# Shaping an antibody interface with dodecin

The target is dodecin from Microvirga: MSIVKMVELSSQSTSSWEDATRQAVERASQSLRNIRSVWVKEFEAVVENEQVTQFRVVLKVAFQLEEGTSARSTRSMGSEEIQGLE

The starting antibody Fv, numbered sequentially along each chain: VH: QVQLVESGGGVVRPGRSLRLSCAASGFTFSNYSMNWVRQAPGKGLEWVAYIRFNGSEKYYRDSVKGRFTISRDDSKNTLYLQMNSLRTEDTAVYYCAREGSLDDNLYLQIGGMDVWGLGTTVTVSS VL: DIVMTQSPLSLSVTPGEPASISCRSSQSLDDPYSDVFVDWYLQKPGHSPQLLIYLEYLRASGVPDRFSGSGSGTEYTLKISRVEAEDVGVYYCMQSGDYPQTFGQGTKLEIK

Folding the sequences together gives this model.
């Protein structure tokens, strides 16, 4: 049985909120399996010296754990220690 | 080197105030949510307070609500705990702890506190 | 408040043998779309706590693969496949995401 769980993720980009979102999903996929969707909770533009310097998003990442004996191991995780679970 | 250093502990009588500070270095402080966790002598860990990376949310354990205030100053890379109306049961080592992330440029709500300070001791006695 | 109850509270293990520590939550943590998770910490004698497991099953950086976490609902487990002398200390589970966040009472692990 699969349960959808949520984690909160924040990311930023000098280019756009869309780019910040794409980067966030790419990074999260290295640790979380079966990302189903991301929900934008907040948009923020960081302003310094009267200029927008960063486009920040706060996301809720919906992901699904698969049933099985290897839930602790995933190919998408970026850490060698995580990848060494087997 | 990622590091958290607490200060401001001491010995005080009940009813007095202390302000704890936690200096952060080696990471982008403004990208991380922060916690205070305490440990009474010979006892287990007890979560005290939380502040979100952008300061928008603060939570406290019930026994300190109204007495303690968590705050952050991102320009100084410093977390604070203002402790008013101290009681003998507040006696503990106070740890500053960072909620972990996948890397320094992302906040990922892992819940886990991946970096801890060495603690600062608060003793409240009459 | 969610109460986290650990068992056993004390554990004596021969080096090289497995160990298992349980943590029971006072309510299910598995509601759909929940952001509540169980983490595990080790506090070695004289040291600050260190994170072992987050998001129930993921190992923190630098944690050996002999440590693993699992569980669902109200029952969560930390396993050590082969205990080593450096594993001595007090283990805590914690639920994160529901405020107030709460630790279990701790499990002291000793070497026989």
């Amino acid at each position: 049985m699969s349960i959808v769980k949520m984690v909160e993720l924040s990311s930023q980009s000098t280019s756009s909120w869309e780019d910040a979102t794409r980067q966030a999903v790419e990074r999260a996929s290295q640790s979380l399996r079966n990302i189903r969707s991301v929900w934008v909770k907040e948009f923020e533009a960081v302003v310094e010296n009267e200029q927008v310097t960063q486009f920040r998003v706060v996301l809720k990442v919906a992901f699904q754990l698969e049933e099985g004996t290897s839930a602790r191991s995933t190919r998408s995780m970026g850490s060698e220690e995580i990848q060494g679970l087997e | 080197q990622v590091q958290l250093v607490e200060s401001g502990g001491g010995v005080v009588r009940p009813g007095r105030s202390l302000r704890l500070s936690c200096a952060a270095s080696g990471f982008t402080f403004s990208n991380y949510s922060m916690n205070w966790v305490r440990q009474a002598p010979g006892k287990g860990l007890e979560w005290v307070a939380y502040i979100r990376f952008n300061g928008s949310e603060k939570y406290y354990r019930d026994s300190v609500k109204g007495r303690f205030t968590i705050s952050r100053d991102d320009s100084k890379n410093t977390l604070y705990l203002q402790m008013n109306s101290l009681r003998t049961e507040d006696t503990a080592v106070y740890y500053c702890a960072r909620e972990g992330s996948l890397d320094d440029n992302l906040y990922l709500q892992i819940g886990g506190m991946d970096v801890w300070g060495l603690g600062t001791t608060v003793t409240v006695s009459s | 408040d969610i109460v986290m109850t650990q068992s056993p509270l004390s554990l004596s293990v021969t080096p090289g043998e497995p160990a298992s520590i349980s943590c029971r939550s006072s309510q299910s943590l598995d509601d759909p779309y929940s952001d509540v998770f169980v983490d595990w910490y080790l506090q070695k004698p004289g040291h600050s706590p260190q994170l072992l497991i987050y998001l129930e099953y993921l190992r923190a950086s630098g944690v050996p693969d002999r440590f693993s976490g699992s569980g669902s609902g109200t029952e969560y487990t930390l396993k050590i496949s082969r205990v080593e002398a450096e594993d001595v200390g007090v283990y805590y589970c914690m639920q994160s995401g529901d405020y107030p966040q709460t630790f279990g009472q701790g499990t002291k692990l000793e070497i026989k």

None of these binders has been made or tested, so every structure and outcome here is a prediction.

## CDR-H2 and CDR-L1 against the target's strands

The first step, VH R52E, ranks far worse than the starting design, our initial baseline. The arginine forms salt bridges with target E8 and E42, despite lying near target K41. Glutamate would face those acids with a like charge, which may be why the variant cannot be placed reliably.

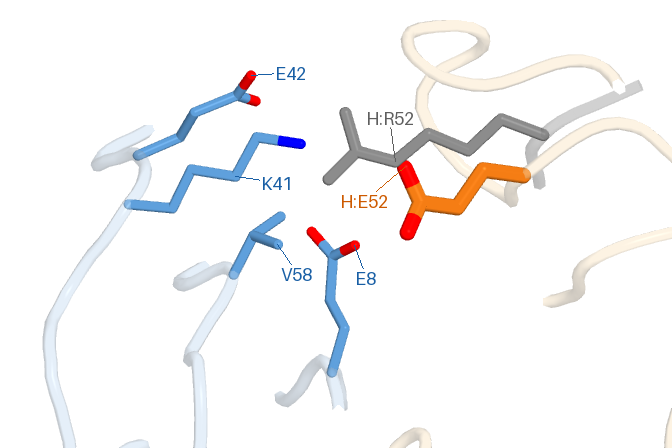
VH R52E near target E8, K41 and E42, with the old side chain gray, the new one orange and target residues blue. Here and below, any dashes link polar atoms that lie close in one sampled model; the text follows the consensus of the predictions, so the two can differ.

VL S34F is computed to be strongly unfavorable. The serine rests against target K5 and makes a backbone hydrogen bond with target M6. With phenylalanine, the binding mode is uncertain; the ring is plausibly too bulky where two backbones approach so closely.

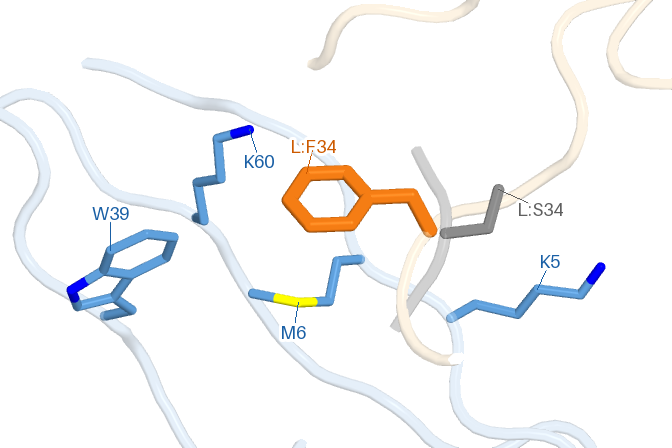
VL S34F with target K5, M6, W39 and K60.

VH R52V is far inferior by the score. No dependable complex emerges, even though valine brings no negative charge toward target E8 and E42. Together with VH R52E, this suggests that losing the arginine's salt bridges is costly in itself.

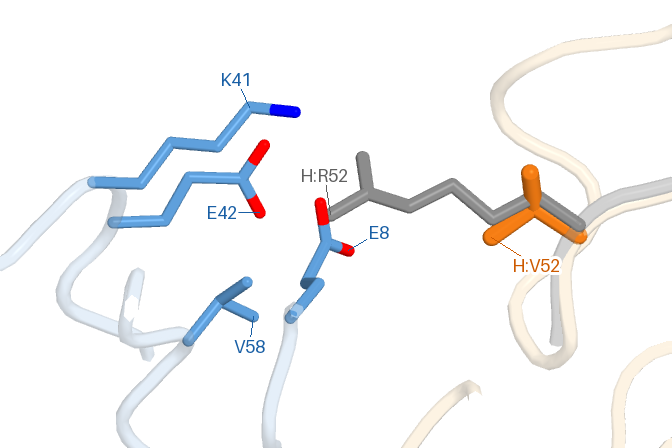
VH R52V with target E8, K41, E42 and V58.

## Side-chain packing along the strands

VH L108I is predicted to be neutral and is not kept. Leucine lies against target L9, while isoleucine preserves that contact and also reaches target R27. In this setting, either hydrophobic shape seems adequate.

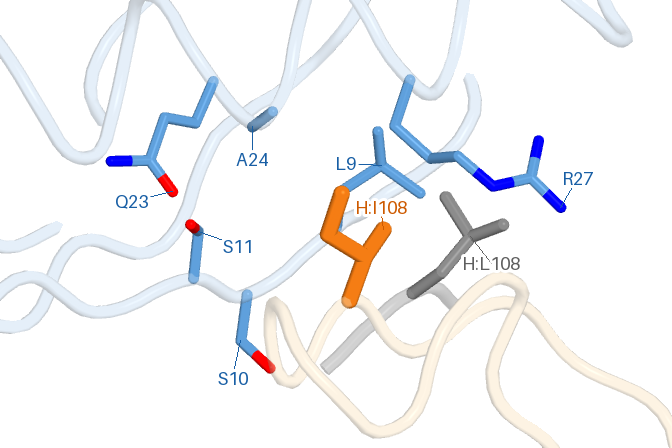
VH L108I beside target L9, A24 and R27.

VL D35I ranks far worse. Aspartate contacts target M6 and forms a salt bridge with target K60. Isoleucine cannot pair with lysine, a possible cause, although the variant's placement is too uncertain to reveal its contacts.

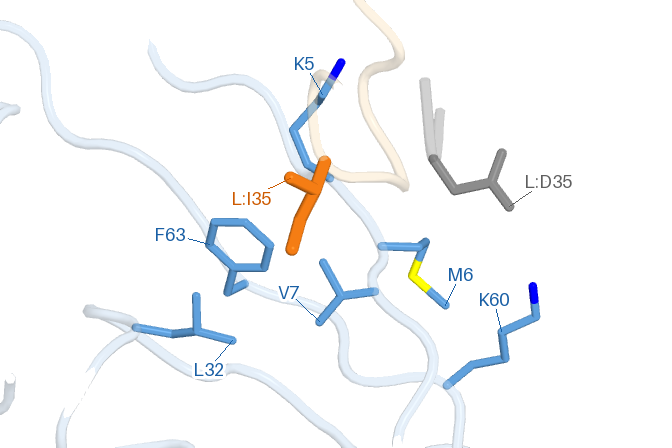
VL D35I among target K5, M6, V7 and K60.

VH F53V is predicted to be strongly deleterious. The phenylalanine covers target S10 and V58, a surface that valine is probably too short to span. No convincing binding mode remains, and the starting design is still the baseline.

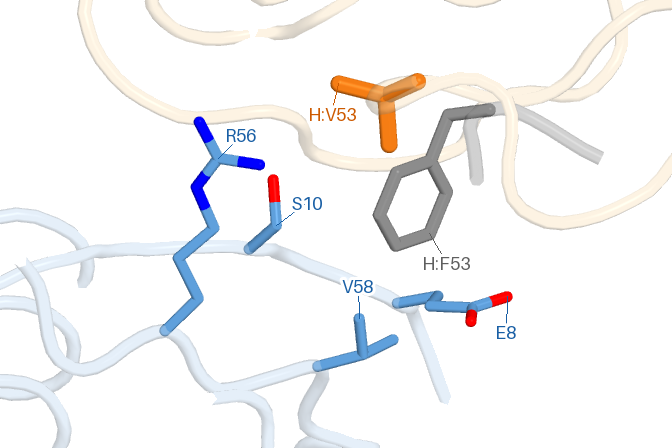
VH F53V with target E8, S10, R56 and V58.

## The light chain at the target's N-terminal strand

VL Y33G+E56D ranks better and becomes the baseline. Glycine gives up the tyrosine's packing against target V4 and M6 but keeps the backbone hydrogen bond to V4. Meanwhile, VL E56 only grazes target K5, whereas the shorter aspartate forms a salt bridge with it.

Elsewhere, VL D30 gains contact with target K5, and VH R52 with target V58. The new charge pair is an attractive explanation, but the mutations arrive together, so neither can claim the credit alone.

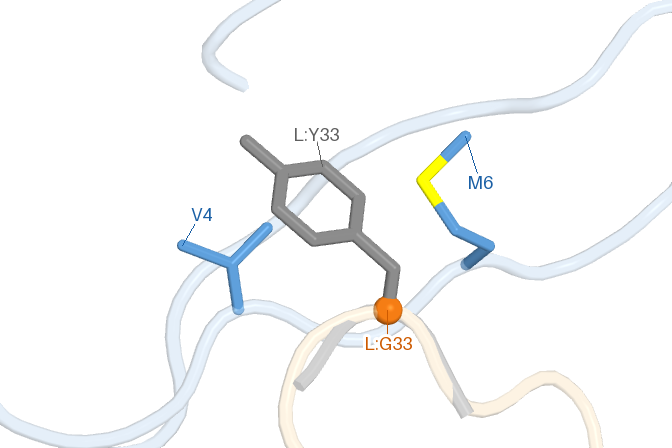
VL Y33G beside target V4 and M6.

## CDR-H3 between strand and helix

VH L108I, repeated on the new baseline, is computed to be unfavorable. Leucine now touches target L9, A24 and R27, while isoleucine touches L9 and A28 in a shifted pose. VH L106 and Q109 gain contacts, but the two packing contacts just acquired disappear, as does a hydrogen bond from VH N54 to target E44. A substitution tolerated in one background can be costly in another.

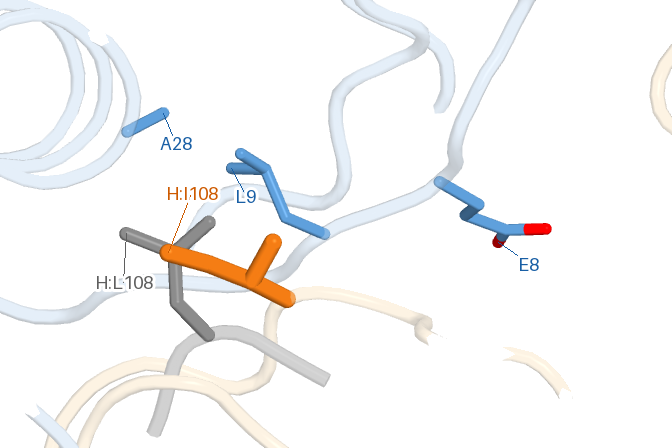
VH L108I with target E8, L9 and A28.

VH D103L ranks far worse. Aspartate lies against target R27 on the helix and forms a salt bridge with it. Leucine offers no polar partner for that arginine, which may explain why the variant lacks a trustworthy pose.

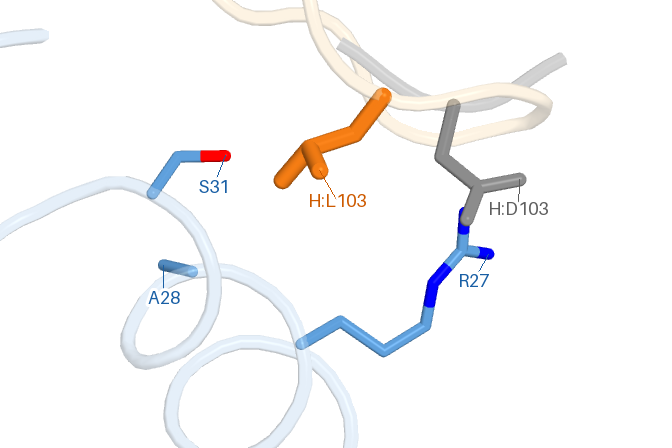
VH D103L near target R27, A28 and S31.

VH I110D is predicted to be strongly beneficial and is carried forward. Isoleucine nestles against target V7 and L9; aspartate abandons that packing and sits near the like charge of target E8. Those local changes do not explain the gain.

However, the pose also shifts. VH N105 gains hydrogen bonds to target S11 and the backbone of target Q12, while VH R52 loses contact with target V58. The benefit may therefore come from reseating the loop along the strand.

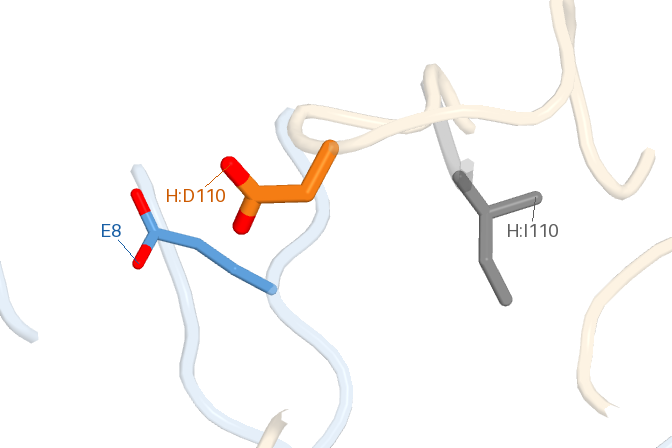
VH I110D beside target E8.

## Around CDR-L2 and the target's tail

VL S61V ranks about level with the baseline and is set aside. Serine just brushes target L85, and valine just brushes target R75, so little appears to be gained or lost.

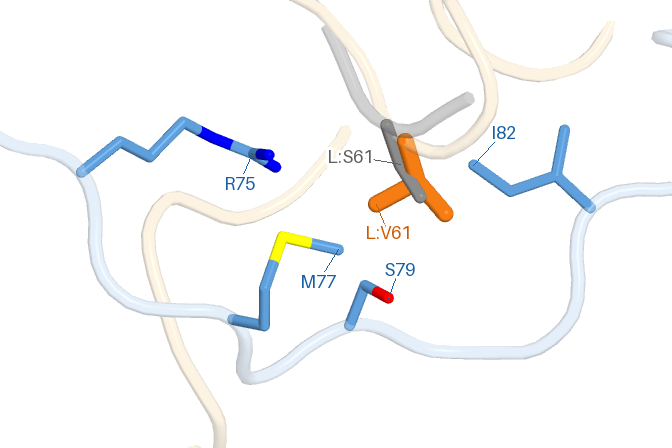
VL S61V with target R75, M77, S79 and I82.

VL S61Y is predicted to be neutral, leaving the baseline unchanged. Tyrosine trades the faint contact with target L85 for faint ones with target T74, R75 and S76. Even a large ring seems to find little to hold here.

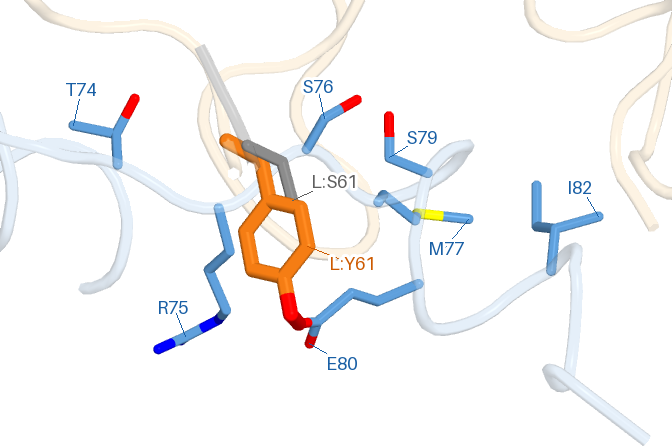
VL S61Y near target T74, R75, S76 and M77.

VH D103N + VL Y54N is inferior by the score. Target R27 meets VH D103 only through packing in this baseline, and asparagine preserves that. In the VL framework, replacing Y54 removes a contact with target M77 and supplies no stable substitute.

VH N31 gains a hydrogen bond to target R56, but VH E57 loses its salt bridge with target K41. Either mutation could be responsible, and neither is kept.

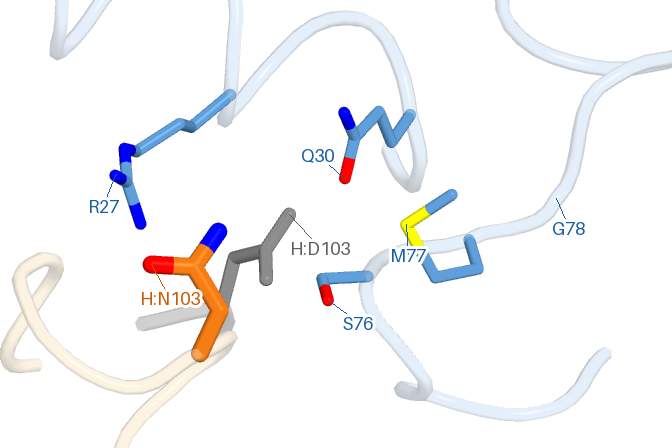
VH D103N with target R27, Q30 and M77.

## Loop positions around the contact surface

VH Y32Q+R98L is computed to be unfavorable. Neither position holds a lasting target contact before or after. VH L102 loses its packing against target A28 and S31, although VH N31 gains a hydrogen bond to target R56 and VH E57 no longer crowds the like-charged target E42. One or both original residues may support the shape of CDR-H3.

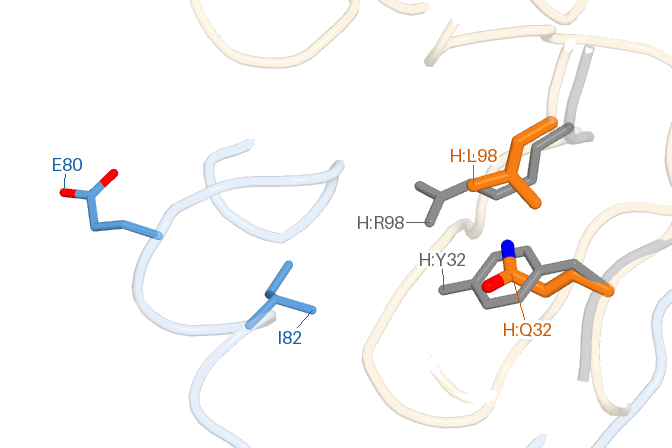
VH Y32Q+R98L with target E80 and I82.

VH E99Q ranks better and joins the baseline. Neither glutamate nor glutamine steadily touches the target, so contacts leave the result unexplained. Removing a charge while keeping a similar shape might help the loop indirectly.

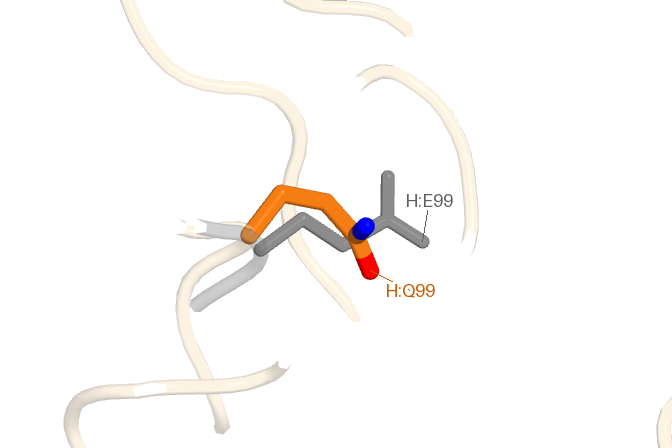
VH E99Q, with no target residue near enough to draw.

VL D31E is equivalent by the score and is not adopted. Both acids merely skim target I3 and V4. A salt bridge appears elsewhere, between VH D104 and target R27, without an evident advantage.

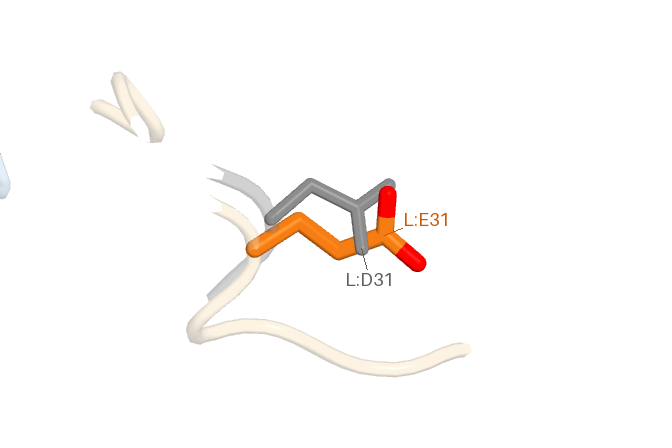
VL D31E, with no target residue within drawing distance.

VH D104N is predicted to be neutral, so the baseline stands. The pose shifts, but both residues hydrogen-bond to target R27 through their own backbone, an interaction that needs no side-chain charge.

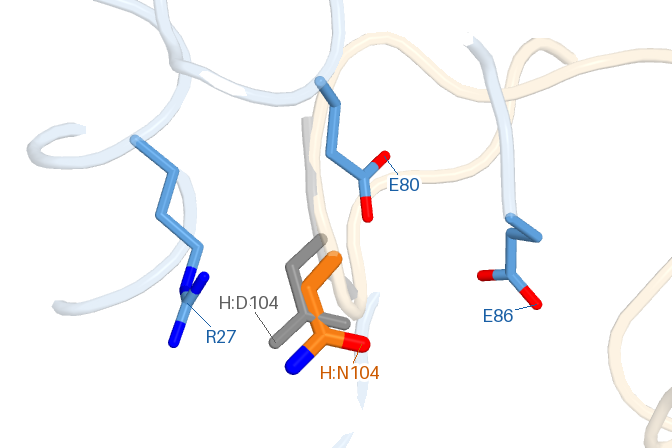
VH D104N with target R27, E80 and E86.

VH D104Q ranks about the same and is not retained. The pose moves, and the backbone hydrogen bond to target R27 gives way to a glancing contact. Taken together, the two substitutions suggest that neither the charge nor that bond is essential.

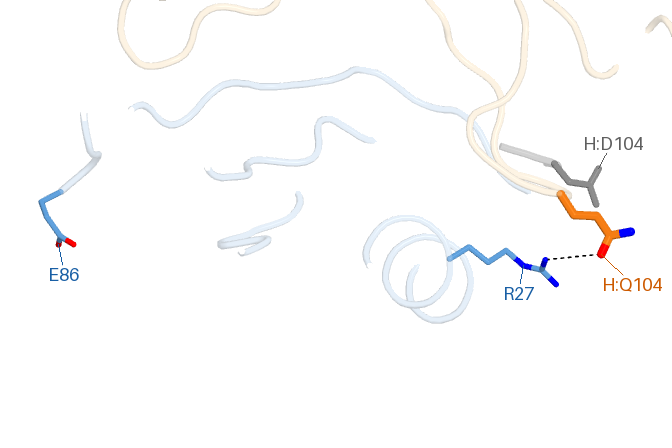
VH D104Q with target R27 and E86.

## The interface as a whole

The best design carries VH E99Q+I110D and VL Y33G+E56D. It ranks far better than the start, and its interface is predicted with confidence.

Its sequence: VH: QVQLVESGGGVVRPGRSLRLSCAASGFTFSNYSMNWVRQAPGKGLEWVAYIRFNGSEKYYRDSVKGRFTISRDDSKNTLYLQMNSLRTEDTAVYYCARQGSLDDNLYLQDGGMDVWGLGTTVTVSS VL: DIVMTQSPLSLSVTPGEPASISCRSSQSLDDPGSDVFVDWYLQKPGHSPQLLIYLDYLRASGVPDRFSGSGSGTEYTLKISRVEAEDVGVYYCMQSGDYPQTFGQGTKLEIK

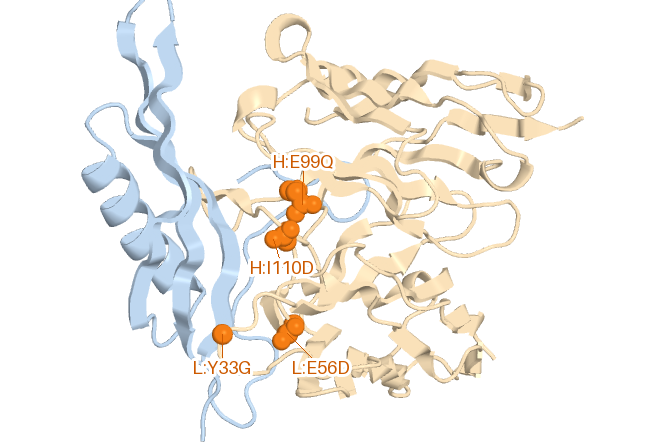
The final complex, with the target pale blue, the binder pale orange and side chains that differ from the start as orange spheres.

The predictions favor a binder that follows dodecin's N-terminal strand backbone to backbone: VL G33 and S34 pair with target V4 and M6, and VH Q109 and Y107 with target E8 and S10. VH N105 extends the hydrogen bonding to target S11 and Q12. Hydrophobic packing accompanies this, with VH L102, L106 and L108 around target L9, and VL F37 and L55 against target V7.

Among side chains, they favor VH R52 facing target E8 and E42, an aromatic ring at VH 53, a small serine at VL 34, and aspartates at VL 35 and VH 103, although those two lack their initial salt bridges in the final model. VL D56, which pairs with target K5, is favored in combination with VL G33. Aspartate at VH 110 and glutamine at VH 99 appear to help indirectly.

The predictions argue against bulk at VL 34, shrinking VH F53, giving up VH R52, or making VL D35 or VH D103 hydrophobic. They show no reward for the mutations tried at VL 31, VL 61 or VH 104, and they favor keeping leucine at VH 108, where even isoleucine can be costly.